Student: The target is a DUF5329 domain-containing protein from Variovorax, and the design is a 64-residue minibinder.

Target: MASFRFLRAALLTLLLGASAVLAQATPSDAEDKLIDTLIQRVSKMSAMVFLRNGNEYNAADAAKHMQAKYDYFKKELATAEDFIERCASRSEMTGQAYKVKLNNGAVRDANEFLNSELRALRQQGKKSSG

Starting design: SEEEEKEEEERRIKQELDNVLDQLLMNNPDGGSFEEKLKILKELAKDPEAFEKFKEKHPEYFKQ

Predicted starting complex, target first:
Amino acid sequence: MASFRFLRAALLTLLLGASAVLAQATPSDAEDKLIDTLIQRVSKMSAMVFLRNGNEYNAADAAKHMQAKYDYFKKELATAEDFIERCASRSEMTGQAYKVKLNNGAVRDANEFLNSELRALRQQGKKSSG
Amino acid sequence: SEEEEKEEEERRIKQELDNVLDQLLMNNPDGGSFEEKLKILKELAKDPEAFEKFKEKHPEYFKQ
């Protein structure tokens, strides 16, 4: 009787990376710190332009926007990946993906870019801790 | 066609109202249910005349 509750839990954990996997999960102190570091990193990316619904935003405004959404949705999030998906990926009104224009002019999905940054932060944490 | 023009106009209004939603989140995070705000703004996007009246009544949401 490997029931569907194991499949649902595995799917949610796989997609969100969460350990506790409940809708009311609040990030651990470690995940909260990672999210804060990611937002701070964005705030310092002064050469990059963030694109939402055809409008351009500088790094400081993008970071403020991310912080506001994090504060609002925090109790529904478990991981930094959850934060990126819920708070930094798409417009609530239109469903359009947020974009970022990099220093070299390349335009990427904000979701893709931020997950790449998060992956680098997680790898750095492993080496620094060692 | 007329329906395509209405859909394009609604899309443009939705883009502006997404900025209003952002302003509401940043300046008034507990000023009511997020889902209620979203529902009201989506209904407003369907009525260009109502949207223009809203814009006149609430210029503070449309500052740069």

How does it sit?

Tutor: The binder's first helix runs past target Arg52, Asn53, Tyr57, Lys64 and His65. Its second meets target Tyr72, Phe73 and Glu92, and both helices pack around target Met93. All structures and binding effects here come from prediction, with no laboratory measurement behind them. Each round edits the baseline, the best binder so far, and is compared with it.

Student: What happens with aspartate 18 to glutamine and aspartate 22 to glutamine? Asp18 hydrogen-bonds to target Asn53, Ser91 and the Met93 backbone. Asp22 forms a salt bridge with target Arg52 and a hydrogen bond with His65.

Tutor: Computed binding goes down sharply, and the binder has no reliable placement. Losing both negative charges near target Arg52 may be responsible, but the edits can't be separated.

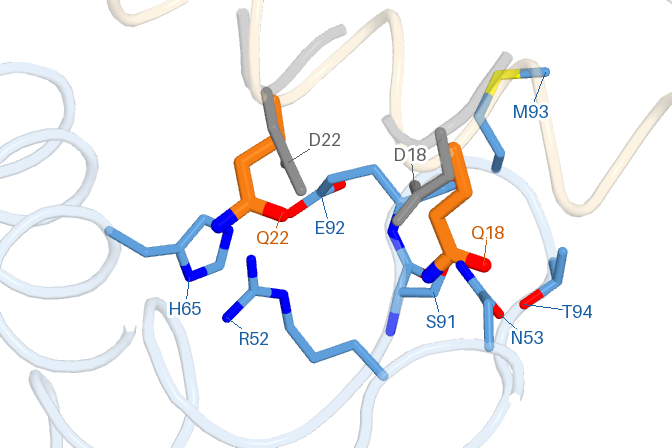
Glutamines at 18 and 22, overlaid on the earlier pose near target Arg52, Asn53 and His65, with old side chains gray, new ones orange and target residues blue. Throughout, dashed lines are the polar contacts of just the one model drawn; the text counts only contacts that most of the models share.

Student: What about leucine 17 to methionine? Leu17 rests against target Met93.

Tutor: Computed binding goes down, and the pose becomes uncertain. Perhaps branched leucine fits there better than a longer, more flexible chain.

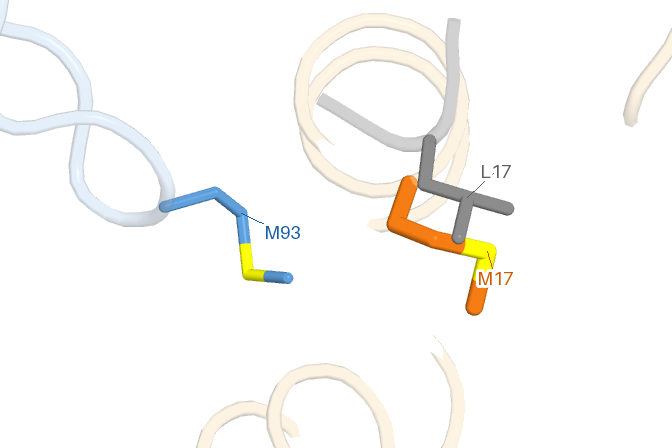
Leucine 17 to methionine, beside target Met93.

Student: In the second helix, Leu38 lies against target Glu92 and Met93. How does leucine 38 to histidine fare?

Tutor: Computed binding holds level, so the baseline stays. His38 only grazes Glu92, which suggests leucine's packing is not essential here.

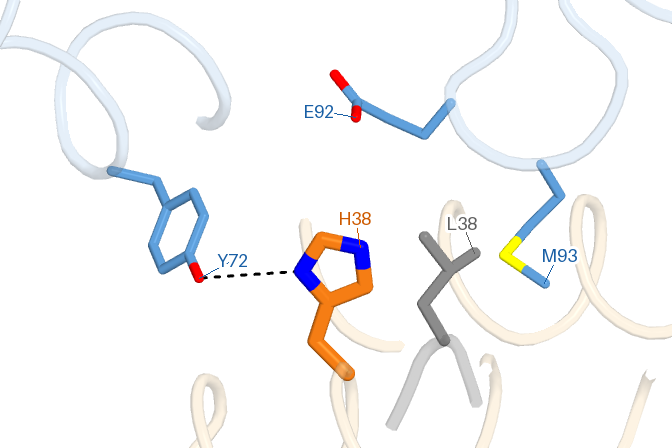
Leucine 38 to histidine, with target Tyr72, Glu92 and Met93.

Student: And glutamine 15 to methionine, where Gln15 leans on target Asn53?

Tutor: There is no real change in computed binding, and the edit is dropped. Met15 leans on Asn53 too, apparently doing the same job.

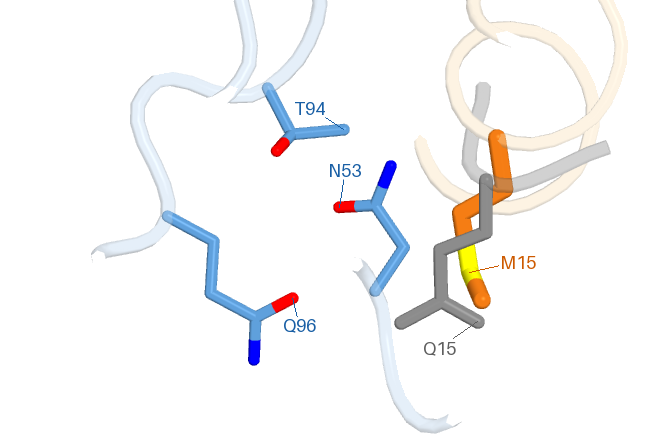
Glutamine 15 to methionine, near target Asn53, Thr94 and Gln96.

Student: Suppose we take aspartate 18 to isoleucine, at that hydrogen-bonding spot by target Asn53 and Ser91.

Tutor: Down goes computed binding, by a large margin, with no dependable pose. Isoleucine's side chain cannot hydrogen-bond, so it probably leaves those polar groups without a partner.

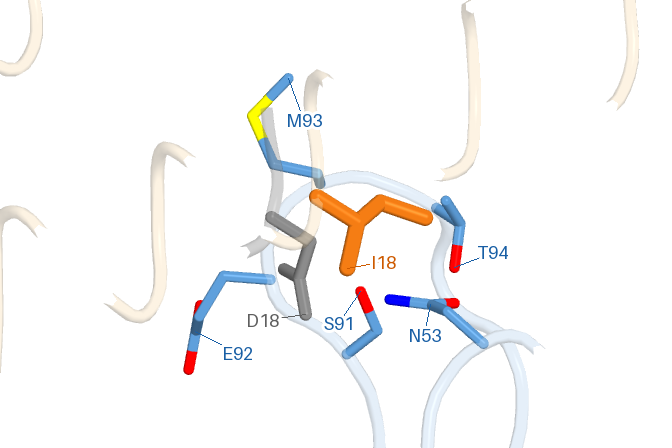
Aspartate 18 to isoleucine, overlaid on the earlier pose near target Asn53, Ser91 and Met93.

Student: Next come aspartate 22 to leucine and leucine 25 to tyrosine. Asp22 pairs with target Arg52 and His65, while Leu25 just brushes target Ala68, Lys69 and Tyr72.

Tutor: Computed binding goes up, and both edits enter the baseline. The pose shifts, Leu22 sits against His65, and Tyr25 packs against target Ala68, Lys69, Tyr72 and Phe73. The ring plausibly fills space that leucine hardly reached, though this round can't divide the credit.

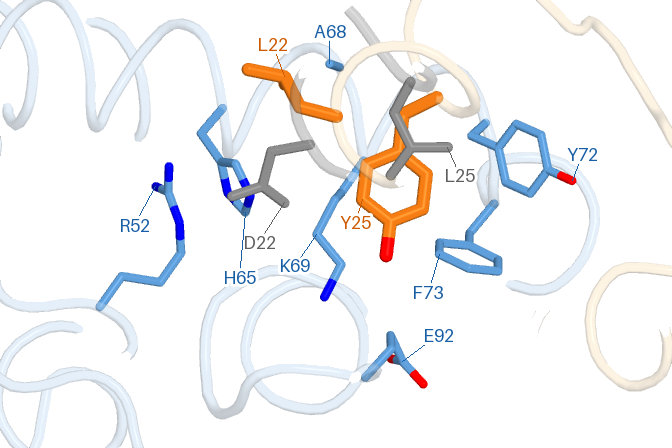
Aspartate 22 to leucine and leucine 25 to tyrosine, with target His65, Ala68, Lys69, Tyr72 and Phe73.

Student: Asp18 now has a salt bridge to target Arg52 and a hydrogen bond to Asn53, and Leu38 still touches target Glu92 and Met93. What of aspartate 18 to glutamate with leucine 38 to lysine?

Tutor: The pair sends computed binding down and leaves the placement in doubt. Glutamate keeps the charge but may be too long; the lysine could also be responsible.

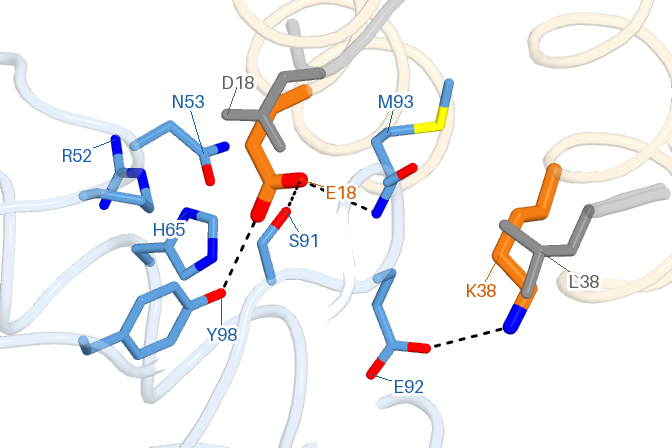
Aspartate 18 to glutamate and leucine 38 to lysine, with target Arg52, Asn53, Glu92 and Met93.

Student: How about tyrosine 25 to lysine and lysine 37 to proline? Tyr25 covers the target patch from Ala68 to Phe73, and Lys37 skims target Tyr72.

Tutor: Computed binding goes far down, and no trustworthy pose emerges. The ring is gone, and proline tends to disrupt a helix, so either edit might explain it.

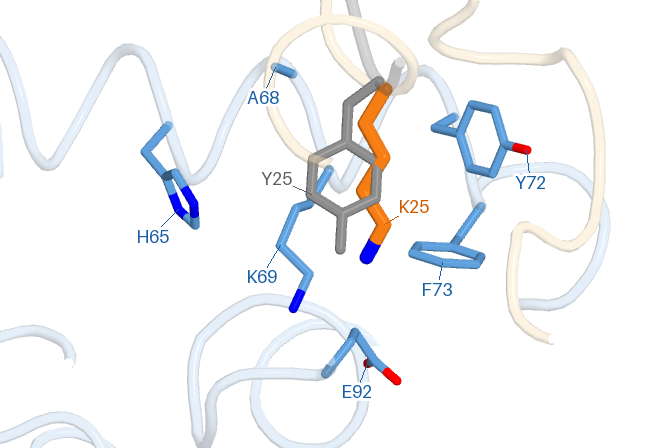
Tyrosine 25 to lysine, overlaid on the earlier pose near target Ala68, Lys69, Tyr72 and Phe73.

Student: Binder Lys57, in the third helix, has no lasting contact with the target. Does lysine 57 to glutamate matter?

Tutor: Computed binding is about the same, and the baseline stands. The glutamate makes no stable contact either, so this position seems to lie outside the interface.

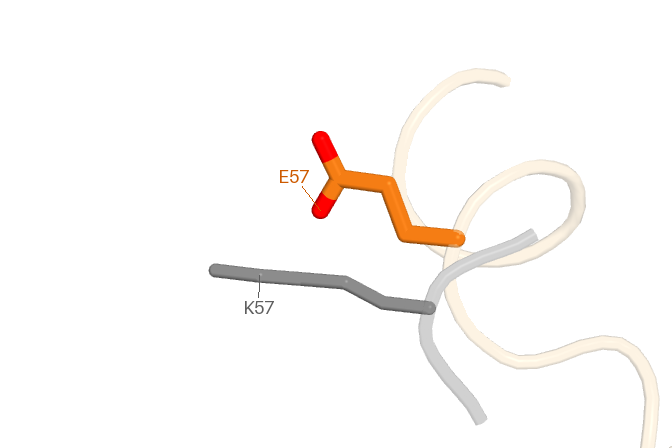
Lysine 57 to glutamate, with no target residue close enough to draw.

Student: Take glycine 31 to aspartate with leucine 38 to arginine. Gly31 is in a loop with no regular target contact, and Leu38 meets target Glu92 and Met93.

Tutor: Together they bring computed binding down. Asp31 finds no steady partner, while Arg38 hydrogen-bonds to the Glu92 backbone but loses Met93. That trade may be poor, or the loop may need glycine's flexibility.

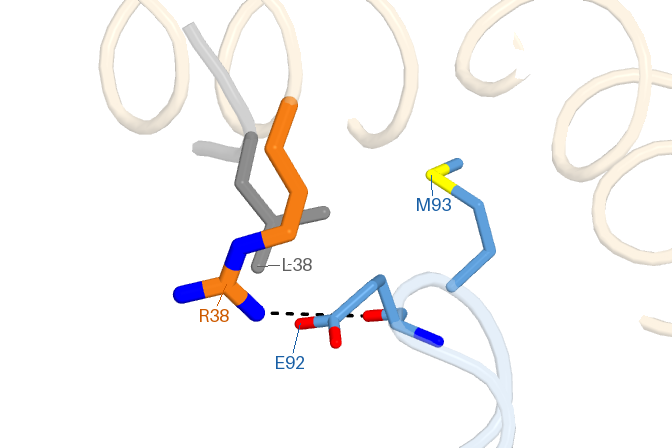
Leucine 38 to arginine, beside target Glu92 and Met93.

Student: In this baseline, Gln15 only lightly touches target Asn53 and Asn55. What does glutamine 15 to lysine do?

Tutor: Computed binding goes up a great deal, and Lys15 joins the baseline. It packs against Asn55. Binder Arg11 gains a backbone hydrogen bond with Asn55, Lys14 reaches target Asn53, and Ala45 reaches target Met93, while Phe34 lets go of target Phe73 and Glu92. Lysine makes no salt bridge, so the benefit may come from better seating of the first helix.

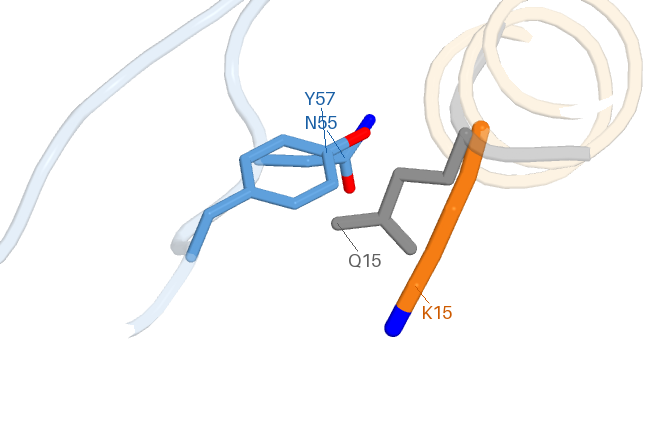
Glutamine 15 to lysine, with the old binder overlaid on the new pose, near target Asn55 and Tyr57.

Student: And proline 29 to isoleucine? Pro29 is a loop residue without a consistent target contact.

Tutor: Computed binding goes down steeply. Ile29 scarcely reaches target Tyr72. Binder Asp18 gains polar contacts, but Arg11 and Lys15 lose target Asn55. Proline's rigidity may help the loop position the helices.

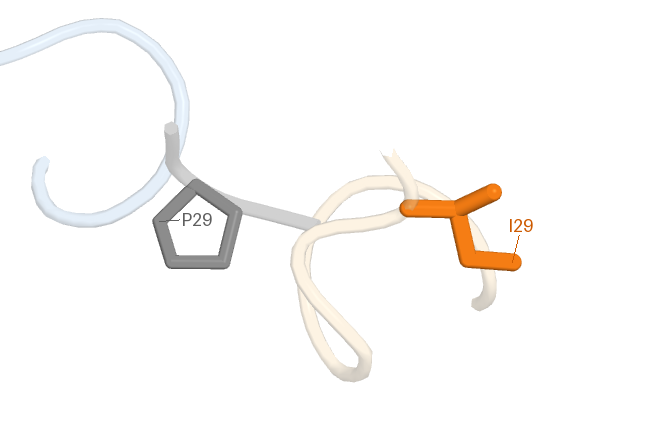
Proline 29 to isoleucine, with the old binder overlaid on the new pose and no target residue close enough to draw.

Student: What about aspartate 30 to isoleucine with leucine 38 to lysine? Asp30, in the loop, has no steady partner on the target; Leu38 has Glu92 and Met93.

Tutor: This round takes computed binding down. Ile30 packs against target Tyr72, and Lys38 forms a salt bridge with Glu92 but leaves Met93. An exposed salt bridge may not repay the lost packing, or the loop edit may carry a cost.

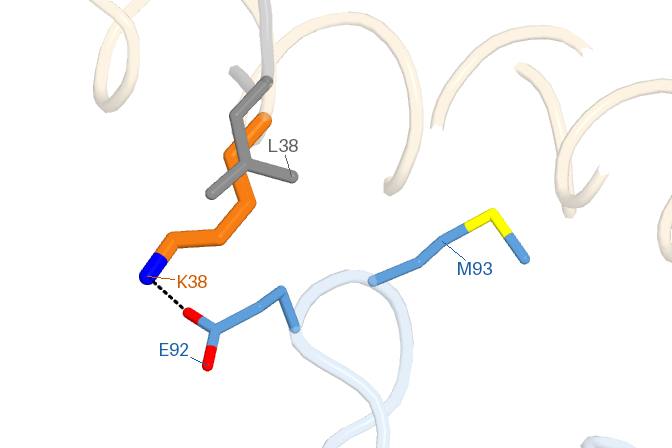
Leucine 38 to lysine, beside target Glu92 and Met93.

Student: Now pair tyrosine 25 to isoleucine with leucine 38 to lysine. The old residues touch the target's Ala68 to Phe73 patch and its Glu92 and Met93, respectively.

Tutor: Computed binding goes a long way down. Ile25 keeps only target Tyr72, and Lys38 again bridges to Glu92. The pose shifts and the contacts with target Asn55 disappear. Isoleucine may be too small, though the lysine clouds that reading.

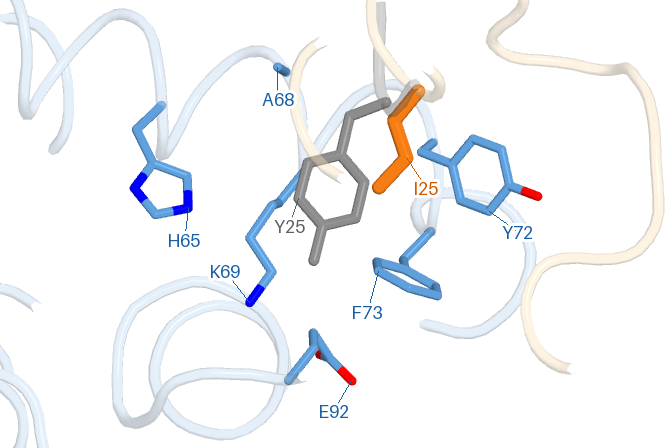
Tyrosine 25 to isoleucine, facing target Ala68, Lys69, Tyr72 and Phe73.

Student: Lys14 lies against target Asn53 and Met93, and Met26 against target Lys64. How do lysine 14 to leucine and methionine 26 to glutamate fare?

Tutor: They leave computed binding essentially unchanged and aren't kept. Leu14 retains Asn53, and Glu26 only skims target Lys64 and Ala68. Both positions look tolerant, unless the effects cancel.

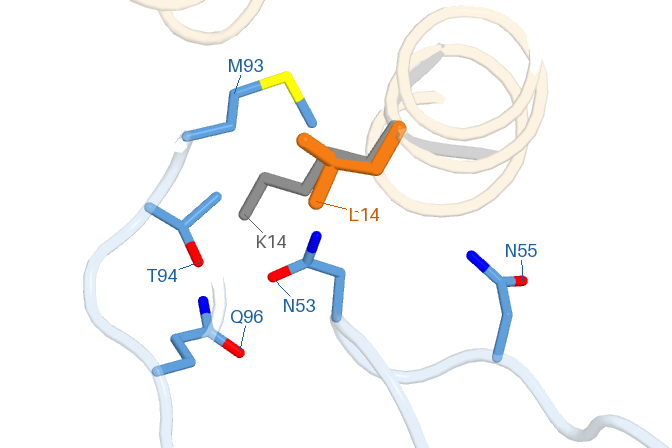
Lysine 14 to leucine, near target Asn53, Asn55 and Met93.

Student: What about tyrosine 25 to isoleucine alone, at the target's Ala68 to Phe73 patch?

Tutor: By itself it drives computed binding far down. Ile25 touches Ala68 and Tyr72 but misses Lys69 and Phe73. Binder Asp18 also trades its hydrogen bond to target Asn53 for a salt bridge with Arg52. This isolates position 25, and suggests the patch needs the ring's reach and breadth.

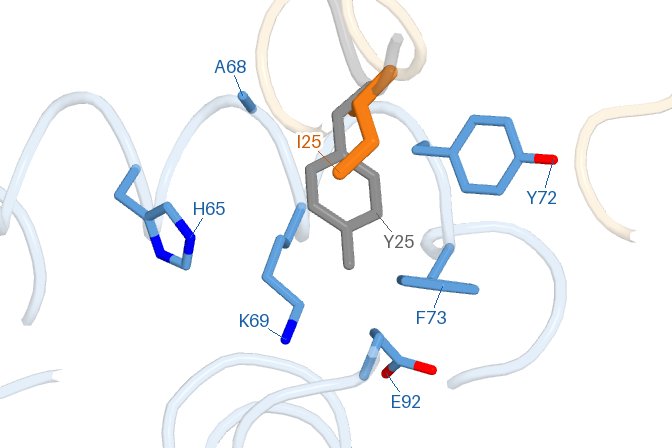
Tyrosine 25 to isoleucine, with target His65, Ala68, Lys69, Tyr72 and Phe73.

Student: Consider aspartate 30 to isoleucine with leucine 41 to phenylalanine. Asp30 has no firm target contact, and Leu41 presses on target Met93.

Tutor: Computed binding goes down. Ile30 finds no lasting contact this time, and Phe41 hardly touches Met93, although binder Leu21 now does. The ring may fit poorly, but Ile30 appears in an earlier decline too.

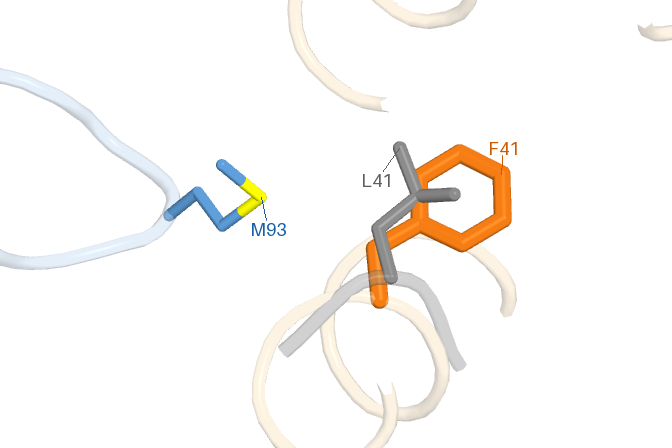
Leucine 41 to phenylalanine, beside target Met93.

Student: And tyrosine 25 to isoleucine with isoleucine 40 to glutamine? Tyr25 spans its target patch, while Ile40, in the second helix, has no regular target contact.

Tutor: Computed binding goes down heavily. Ile25 holds only target Tyr72, Gln40 makes no stable contact, and the shifted pose loses target Asn55. Since Ile25 alone causes a large drop, Gln40's effect is unclear.

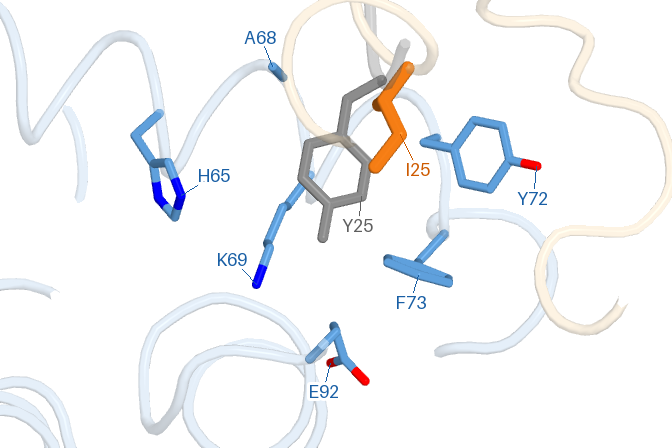
Tyrosine 25 to isoleucine, near target Lys69, Tyr72 and Phe73.

Student: Which design comes out best?

Tutor: The one carrying glutamine 15 to lysine, aspartate 22 to leucine and leucine 25 to tyrosine. Its computed binding is far above the start's, and its interface is predicted with confidence.

Final design: SEEEEKEEEERRIKKELDNVLLQLYMNNPDGGSFEEKLKILKELAKDPEAFEKFKEKHPEYFKQ

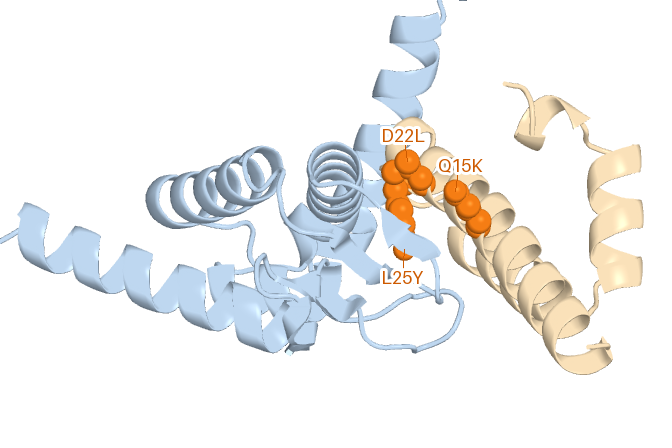
The whole final complex, with the target pale blue, the binder pale orange and side chains that differ from the start as orange spheres.

Student: So what does this target want from a binder?

Tutor: The predictions favor a broad ring at binder position 25, tyrosine here, against target Ala68, Lys69, Tyr72 and Phe73. They favor lysine at 15 beside target Asn55, and short, polar aspartate at 18 by target Arg52 and Asn53. Leu22 suits target His65, though its own contribution is never isolated. Around target Met93 they favor nonpolar packing from Leu17, Leu38, Leu41 and Ala45, with histidine tolerated at 38.

They argue against isoleucine at 18, 25 or 29, where the loop appears to need its proline, and against methionine at 17. Lysine or arginine at 38 appears only in losing pairs, so the caution there is weaker, but a new bond to target Glu92 never comes with a predicted gain.